# Fitting a nanobody to an acidic strand and its neighboring helix

The site on this sugar metabolism cluster protein from Halobacteria posed a mixed chemical problem. A strand ran from hydrophobic residues into a row of carboxylates, beside a helix bearing both nonpolar and polar side chains. A binder had to cover greasy surface without stranding charges away from water.

Target sequence: MGSTVIYEDEDTFDDGSRYEMIATGVPKSDDYPEGVKYRFQYMAEDGRTLLRFDNFPDHPNVDRHHYHTPDGVYDDIEYTGLKAHIQEFHTEMDDRRKR

Starting nanobody: QVQLVESGGGLVQAGGSLRLSCAASGRIPQGKAMGWYRQAPGKQRELVAAITSRGRTLYGDFVKGRFTISRGNAKNTVYLQMNSLSVEDTAVYYCAALFVLLNDGEFVIDDDDNYWGQGTQVTVSS

Predicted complex (target, then binder):
Amino acid sequence: MGSTVIYEDEDTFDDGSRYEMIATGVPKSDDYPEGVKYRFQYMAEDGRTLLRFDNFPDHPNVDRHHYHTPDGVYDDIEYTGLKAHIQEFHTEMDDRRKR
Amino acid sequence: QVQLVESGGGLVQAGGSLRLSCAASGRIPQGKAMGWYRQAPGKQRELVAAITSRGRTLYGDFVKGRFTISRGNAKNTVYLQMNSLSVEDTAVYYCAALFVLLNDGEFVIDDDDNYWGQGTQVTVSS
């Protein structure tokens, strides 16, 4: 299957937490109707997920576009395009870091 | 809101070198890369170089080989090393935060909503 990286970003913060973001253009399918596969993850120093946006099809009880926190998996998130979704992840991550 | 502050501009003789610096007041928001644009009098603003958080670099066709963009140890700082300068490099150089995507292995710039610095003048005399 043809796939190509279309976005990548990463950084490590002073407290050892970090984020890793990748989006890949993929053939459109039932699993990826927009032709994009993505995983944006913000992690604690020890690797625990603090926030993740993804559209992987391995969560049958939530919508295709969903997010993870330490408390669970949620799908009250809307995908309106890759750029907007990237910006939303950064905004949510930054808001959580303002403590 | 993030502010970008350039430094290192000035007057230099042709064949010479300058190093520009840009410091952001905080983390660059919304997944943007950092980079440099320039605008000469009477010309459109044009991309000089960009660098992503993973260190991928992009250069305008006219500057490859002479200029090098790099990130500082503090991730909110980028540098532009400019070597072999000529009078055609005279311009105001702007630090920017911009969106960079890939299409078939080539960089695509989305600069519709850049954050911009105030600019620093580079003047190359013969």

All structures and binding effects described here were computed, and none was measured. Residues are numbered sequentially along each chain, without an antibody numbering scheme.

## Arg56→Asn

The binder's Arg56, in CDR2, formed a salt bridge with target Glu8. Asparagine was evaluated in its place, and the prediction was unfavorable. No reliable bound arrangement emerged, so loss of the charge pair was only a plausible cause.

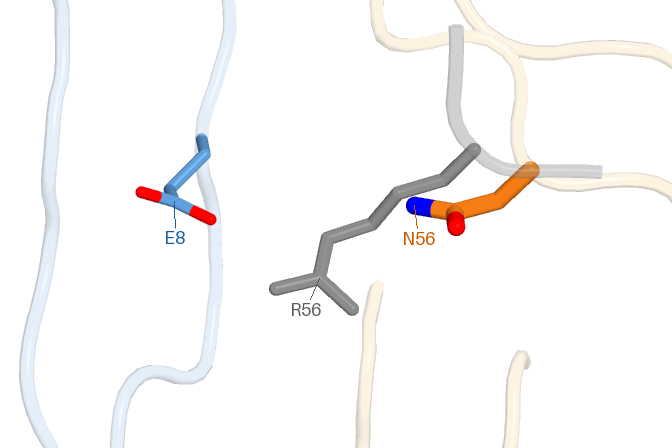
Arg56→Asn near target Glu8, with the old side chain gray, the new one orange and target residues blue. Here and below, any dashes link polar atoms that lie close in one sampled model; the text counts only contacts that most of the models share.

## Arg54→His

Arg54, also in CDR2, lay against target Glu8 and Glu10 and formed salt bridges with both. With histidine, the candidate was predicted to bind more loosely than the starting design. Its placement was too uncertain for contacts to explain why.

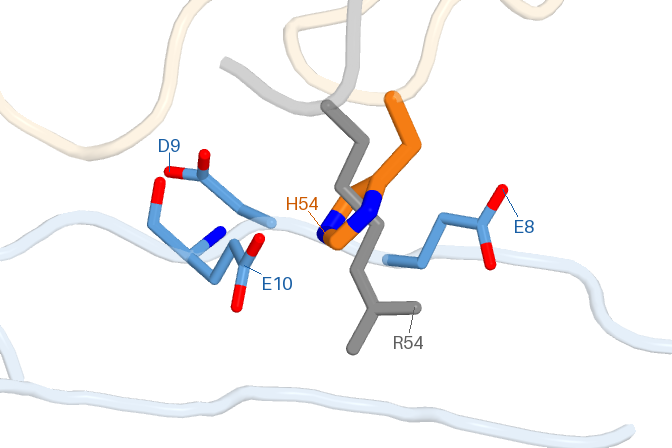
Arg54→His beside target Glu8, Asp9 and Glu10.

## Arg54→Val

The same arginine, paired with target Glu8 and Glu10, was next changed to valine. This replacement greatly boosted predicted affinity and was carried forward in the best design so far. Val54 rested against target Glu8, Asp9 and Glu10, and binder Gln30 gained a hydrogen bond to target Thr91. A compact, branched side chain probably fitted this strand better than arginine or histidine, outweighing the lost salt bridges.

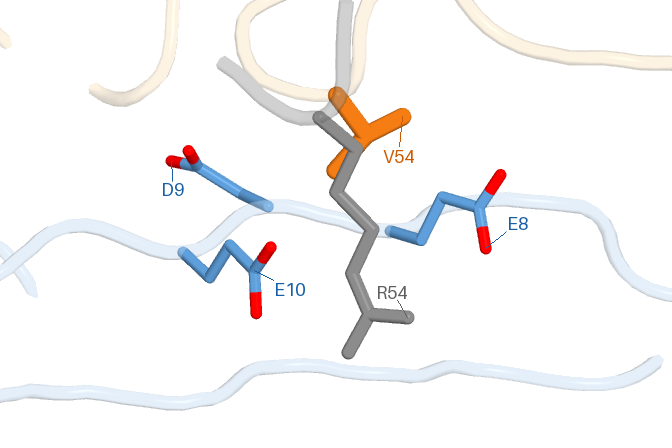
Arg54→Val beside target Glu8, Asp9 and Glu10.

## Gln30→Val

In CDR1, Gln30 touched target Gln87 and hydrogen-bonded to Thr91. The valine candidate's predicted affinity decreased sharply against the best design so far. Val30 met target Ile86 and His90 instead, while binder Arg27 lost contact with target Phe13. This stretch of helix seemed to need glutamine's reach and polar tip.

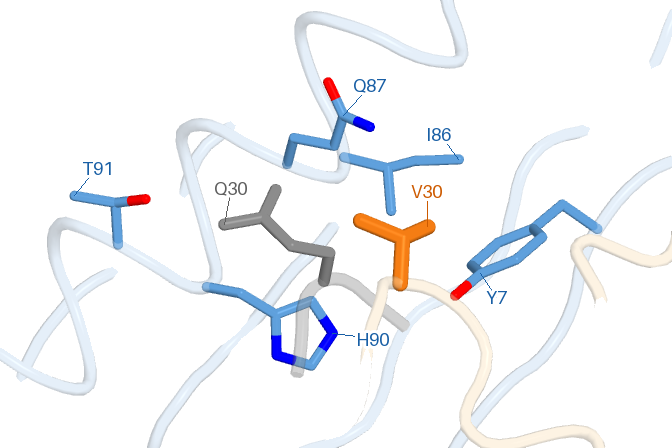
Gln30→Val among target Ile86, Gln87, His90 and Thr91.

## Lys32→His

Lys32 of CDR1 only grazed target Gln87. The computed consequence of histidine was a loss in binding. His32 found no lasting partner, and binder Gln30, Gly31 and Asp110 each lost a contact, suggesting that lysine had supported the interface indirectly.

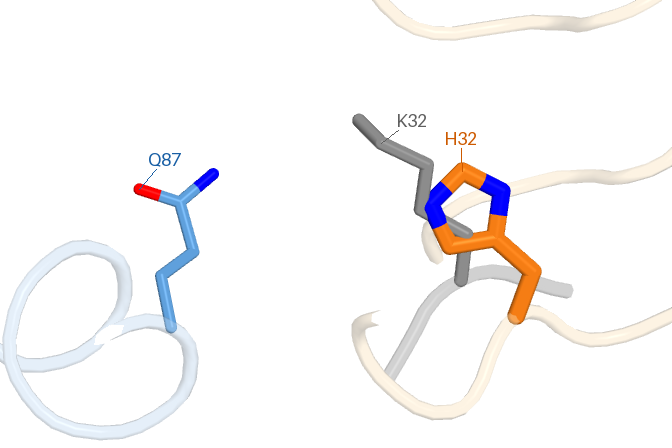
Lys32→His near target Gln87.

## Arg56→Lys

Lysine replaced the CDR2 arginine that paired with target Glu8. This left the nanobody a weaker binder in the model. The salt bridge survived, but binder Val54 slipped off target Glu10, and binder Leu102 off target Val5. Positive charge alone apparently could not substitute for arginine's length and shape.

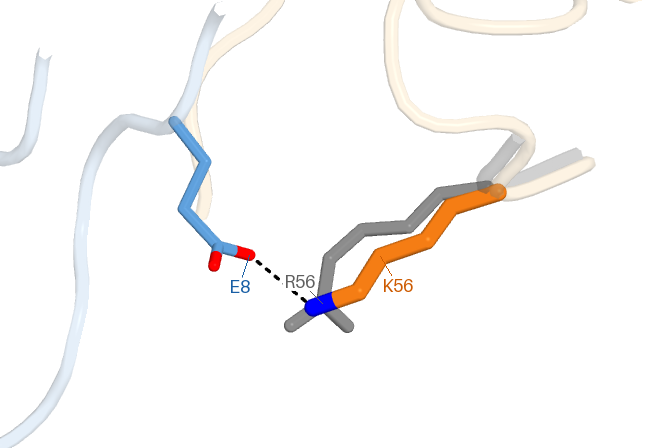
Arg56→Lys near target Glu8.

## Gly31→Trp

Gly31 in CDR1 hydrogen-bonded through its backbone to target Tyr7 and His90. When tryptophan was evaluated there, the prediction was strongly unfavorable. The complex could not be modelled with confidence, though such a close backbone approach probably left no room for a bulky ring.

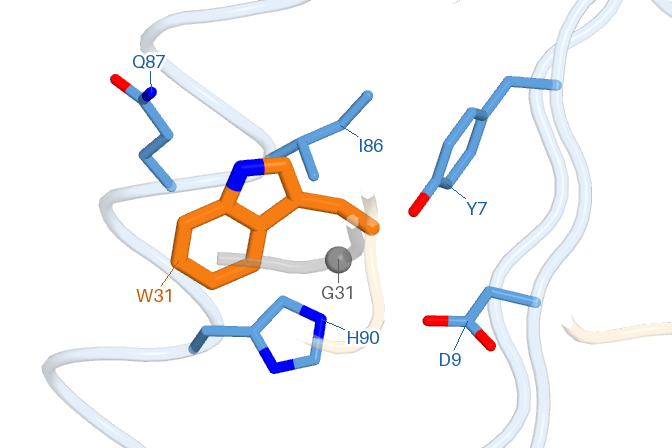
Gly31→Trp among target Tyr7, Asp9, Ile86, Gln87 and His90.

## Phe99→Leu

Phe99 in CDR3 nestled against target Tyr7, Lys83 and Ile86. With leucine, the nanobody was expected to bind more loosely. Leu99 kept Tyr7 and Lys83 but lost Ile86, and CDR1 contacts rearranged. The smaller side chain likely covered this patch less completely.

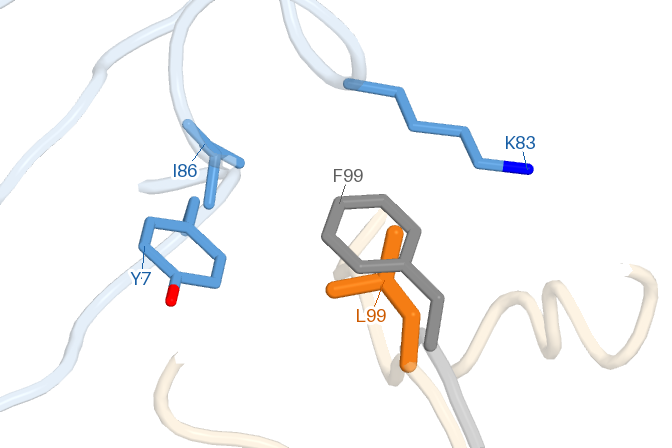
Phe99→Leu with target Tyr7, Lys83 and Ile86.

## Leu102→Lys

Leu102 of CDR3 covered target Val5 and Ile6, and its backbone hydrogen-bonded to that of Ile6. Lysine severely compromised predicted affinity. It preserved the Ile6 interactions but lost Val5, while binder Arg27 changed partners. A charged tip was probably a poor match for this hydrophobic end of the strand.

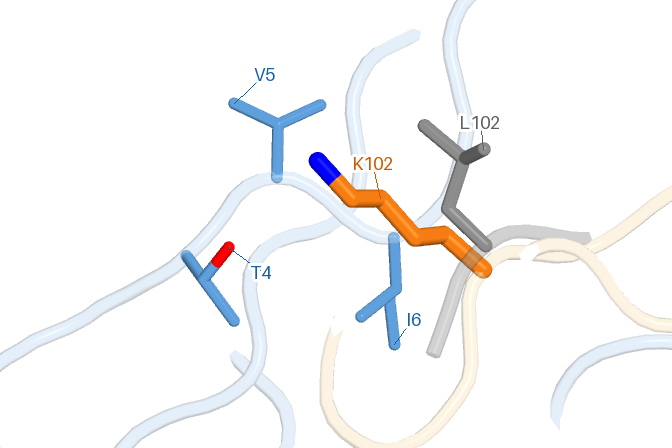
Leu102→Lys along target Thr4, Val5 and Ile6.

## Leu102→His

Histidine then replaced the same leucine over target Val5 and Ile6. This candidate's modelled affinity decreased. His102 also held Ile6 and lost Val5, and CDR1 hydrogen bonds shifted. Both polar replacements kept the backbone bond, which suggested that leucine's nonpolar surface mattered in its own right.

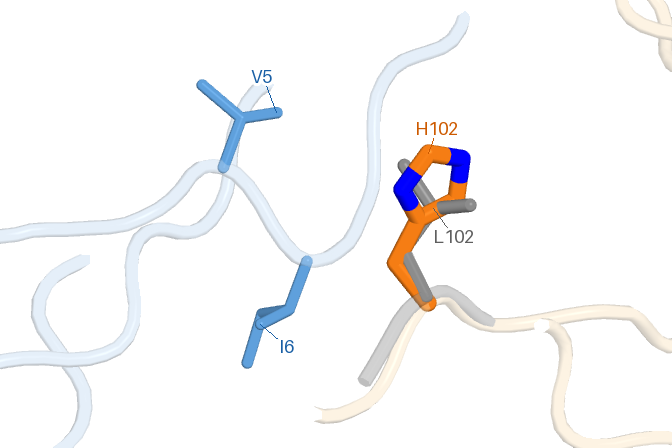
Leu102→His along target Val5 and Ile6.

## Leu101→Met

The neighboring CDR3 residue, Leu101, leaned on target Tyr7. Methionine made essentially no difference to computed binding and was not kept. It merely brushed target Ile6, Tyr7 and Leu82, perhaps trading a firm contact for diffuse ones of similar worth.

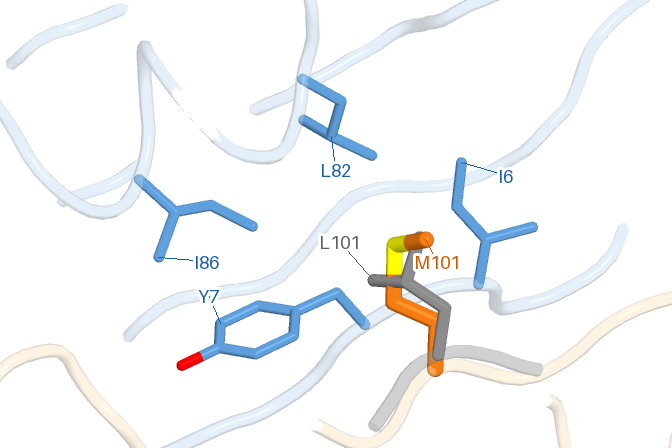
Leu101→Met among target Ile6, Tyr7, Leu82 and Ile86.

## Phe99→Trp

Tryptophan enlarged the binder ring that lay on target Tyr7, Lys83 and Ile86. It left the nanobody a weaker predicted binder. Trp99 reached the same residues, but the binder shifted, and its Arg27 left target Phe13, His90 and Asp94 for the acidic strand. The extra bulk seemed to fit only by moving the rest of the interface.

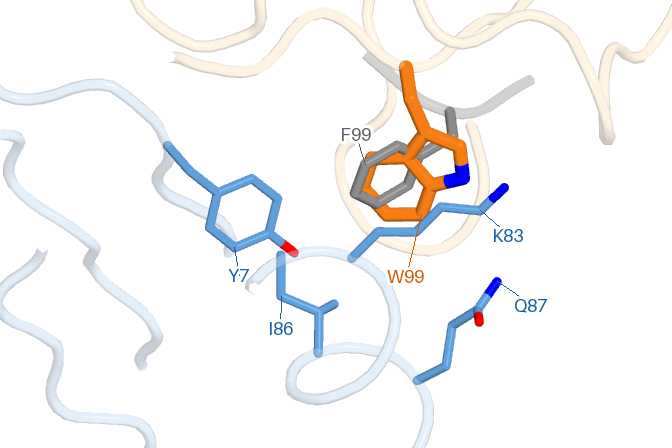
Phe99→Trp with target Tyr7, Lys83, Ile86 and Gln87.

## Phe99→Met

Flexible methionine was evaluated in place of the same ring on target Tyr7, Lys83 and Ile86, and the computed call was unfavorable. Met99 retained only Lys83, and CDR1 contacts rearranged again. Together with leucine and tryptophan, this pointed to a patch suited to phenylalanine's size and flat shape.

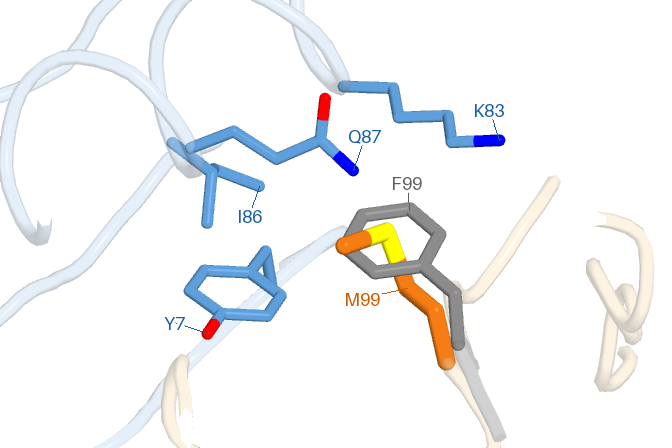
Phe99→Met with target Tyr7, Lys83, Ile86 and Gln87.

## Glu106→Pro

Glu106 in CDR3 had no persistent contact with the target. With proline, the candidate was predicted to bind less tightly. Pro106 had none either, yet CDR1 lost hydrogen bonds to target Tyr7, His90 and Thr91. Local contacts did not explain this, although proline may have altered the loop's shape.

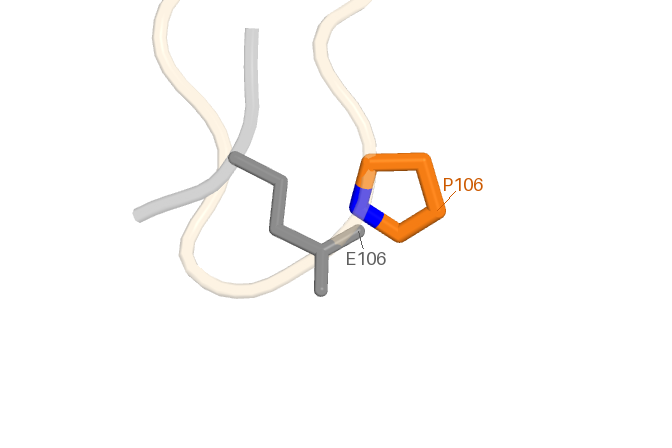
Glu106→Pro, with the old binder laid onto the new pose and no target residue close enough to draw.

## Arg56→His

The binder's Arg56, salt-bridged to target Glu8, was changed to histidine. The replacement compromised modelled affinity. His56 scarcely reached Glu8, and CDR1 hydrogen bonds shifted. Considered alongside asparagine and lysine, it implied that the position needed both arginine's charge and its geometry.

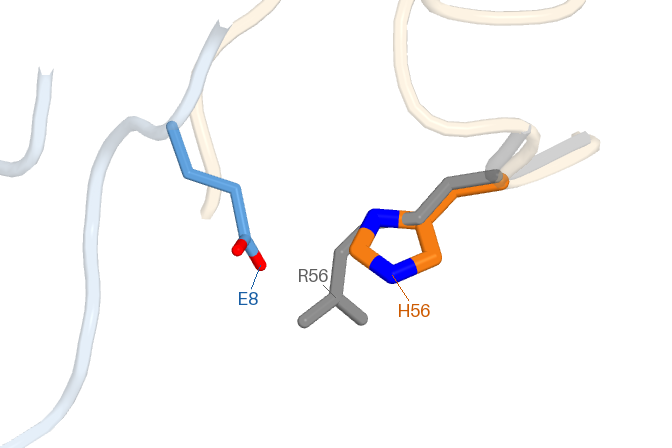
Arg56→His near target Glu8.

## Gly31→Pro

Proline replaced the CDR1 glycine whose backbone bonded to target Tyr7 and His90. The candidate's predicted affinity decreased. Pro31 touched His90 but made neither hydrogen bond. Proline lacks a backbone NH and restricts the chain, which likely prevented glycine's close fit.

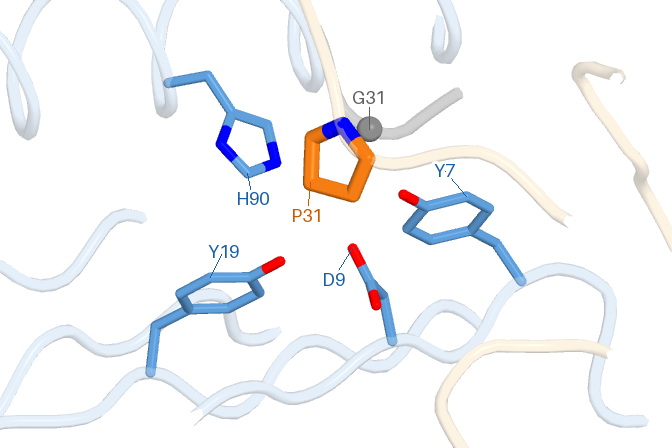
Gly31→Pro among target Tyr7, Asp9, Tyr19 and His90.

## Ser53→Asn

Ser53 in CDR2 hydrogen-bonded to target Asp9. Asparagine brought a predicted gain in binding and joined Val54 in the best design so far. Asn53 kept that bond, settled against Asp9 and added a hydrogen bond to target Tyr19, although binder Gly31 lost its bond to target His90. The longer amide probably engaged surface beyond serine's reach.

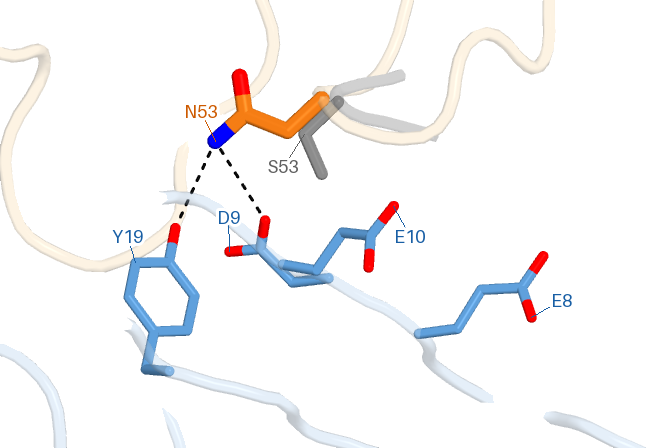
Ser53→Asn with target Glu8, Asp9, Glu10 and Tyr19.

## Leu101→Phe

Phenylalanine replaced the CDR3 leucine resting on target Tyr7. It left the nanobody a stronger predicted binder and was kept. Phe101 spanned from Tyr7 on the target's strand to Leu82, Lys83 and Ile86 on its helix. Binder Arg27 traded target His90 and Asp94 for Asp11, binder Gln30 hydrogen-bonded to target Gln87 and His90, and binder Gly31 lost its bond to Tyr7. A rigid ring likely filled the space between strand and helix better than leucine or methionine.

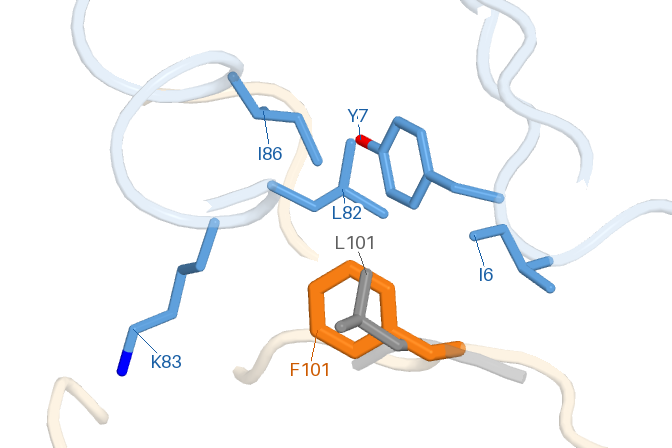
Leu101→Phe among target Ile6, Tyr7, Leu82, Lys83 and Ile86.

## Ser53→Asn + Arg54→Val + Leu101→Phe

The best design overall carried these three replacements. It was predicted to bind far better than the start, with a confidently modelled interface.

Final sequence: QVQLVESGGGLVQAGGSLRLSCAASGRIPQGKAMGWYRQAPGKQRELVAAITNVGRTLYGDFVKGRFTISRGNAKNTVYLQMNSLSVEDTAVYYCAALFVFLNDGEFVIDDDDNYWGQGTQVTVSS

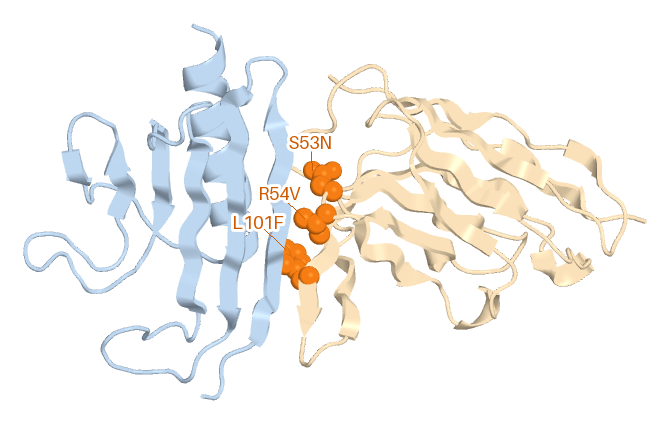
The final complex, with the target pale blue, the binder pale orange and the replaced side chains as orange spheres.

## What this target wants from a binder

Along the target's acidic strand, the predictions favored a mixture of shape and charge: binder Asn53 hydrogen-bonding to Asp9, compact Val54 against Glu8 through Glu10, and Arg56 paired with Glu8. Salt bridges also joined binder Arg27 and Lys75 to target Asp11, and binder Asp110 and Asp113 to target Lys83, though no replacement tested them.

On the hydrophobic surface, they favored phenylalanines at binder positions 99 and 101 against the helix, and leucine at 102 over target Val5 and Ile6. In CDR1, they favored polar Gln30 facing the helix, glycine at 31 and lysine at 32.

The predictions argued against bulk or rigidity at binder position 31, polar side chains at 102, resizing Phe99, substituting Arg56 and placing proline at 106. Charge pairing was best judged position by position, since one arginine facing the acidic strand was worth keeping while its neighbor was better replaced by valine.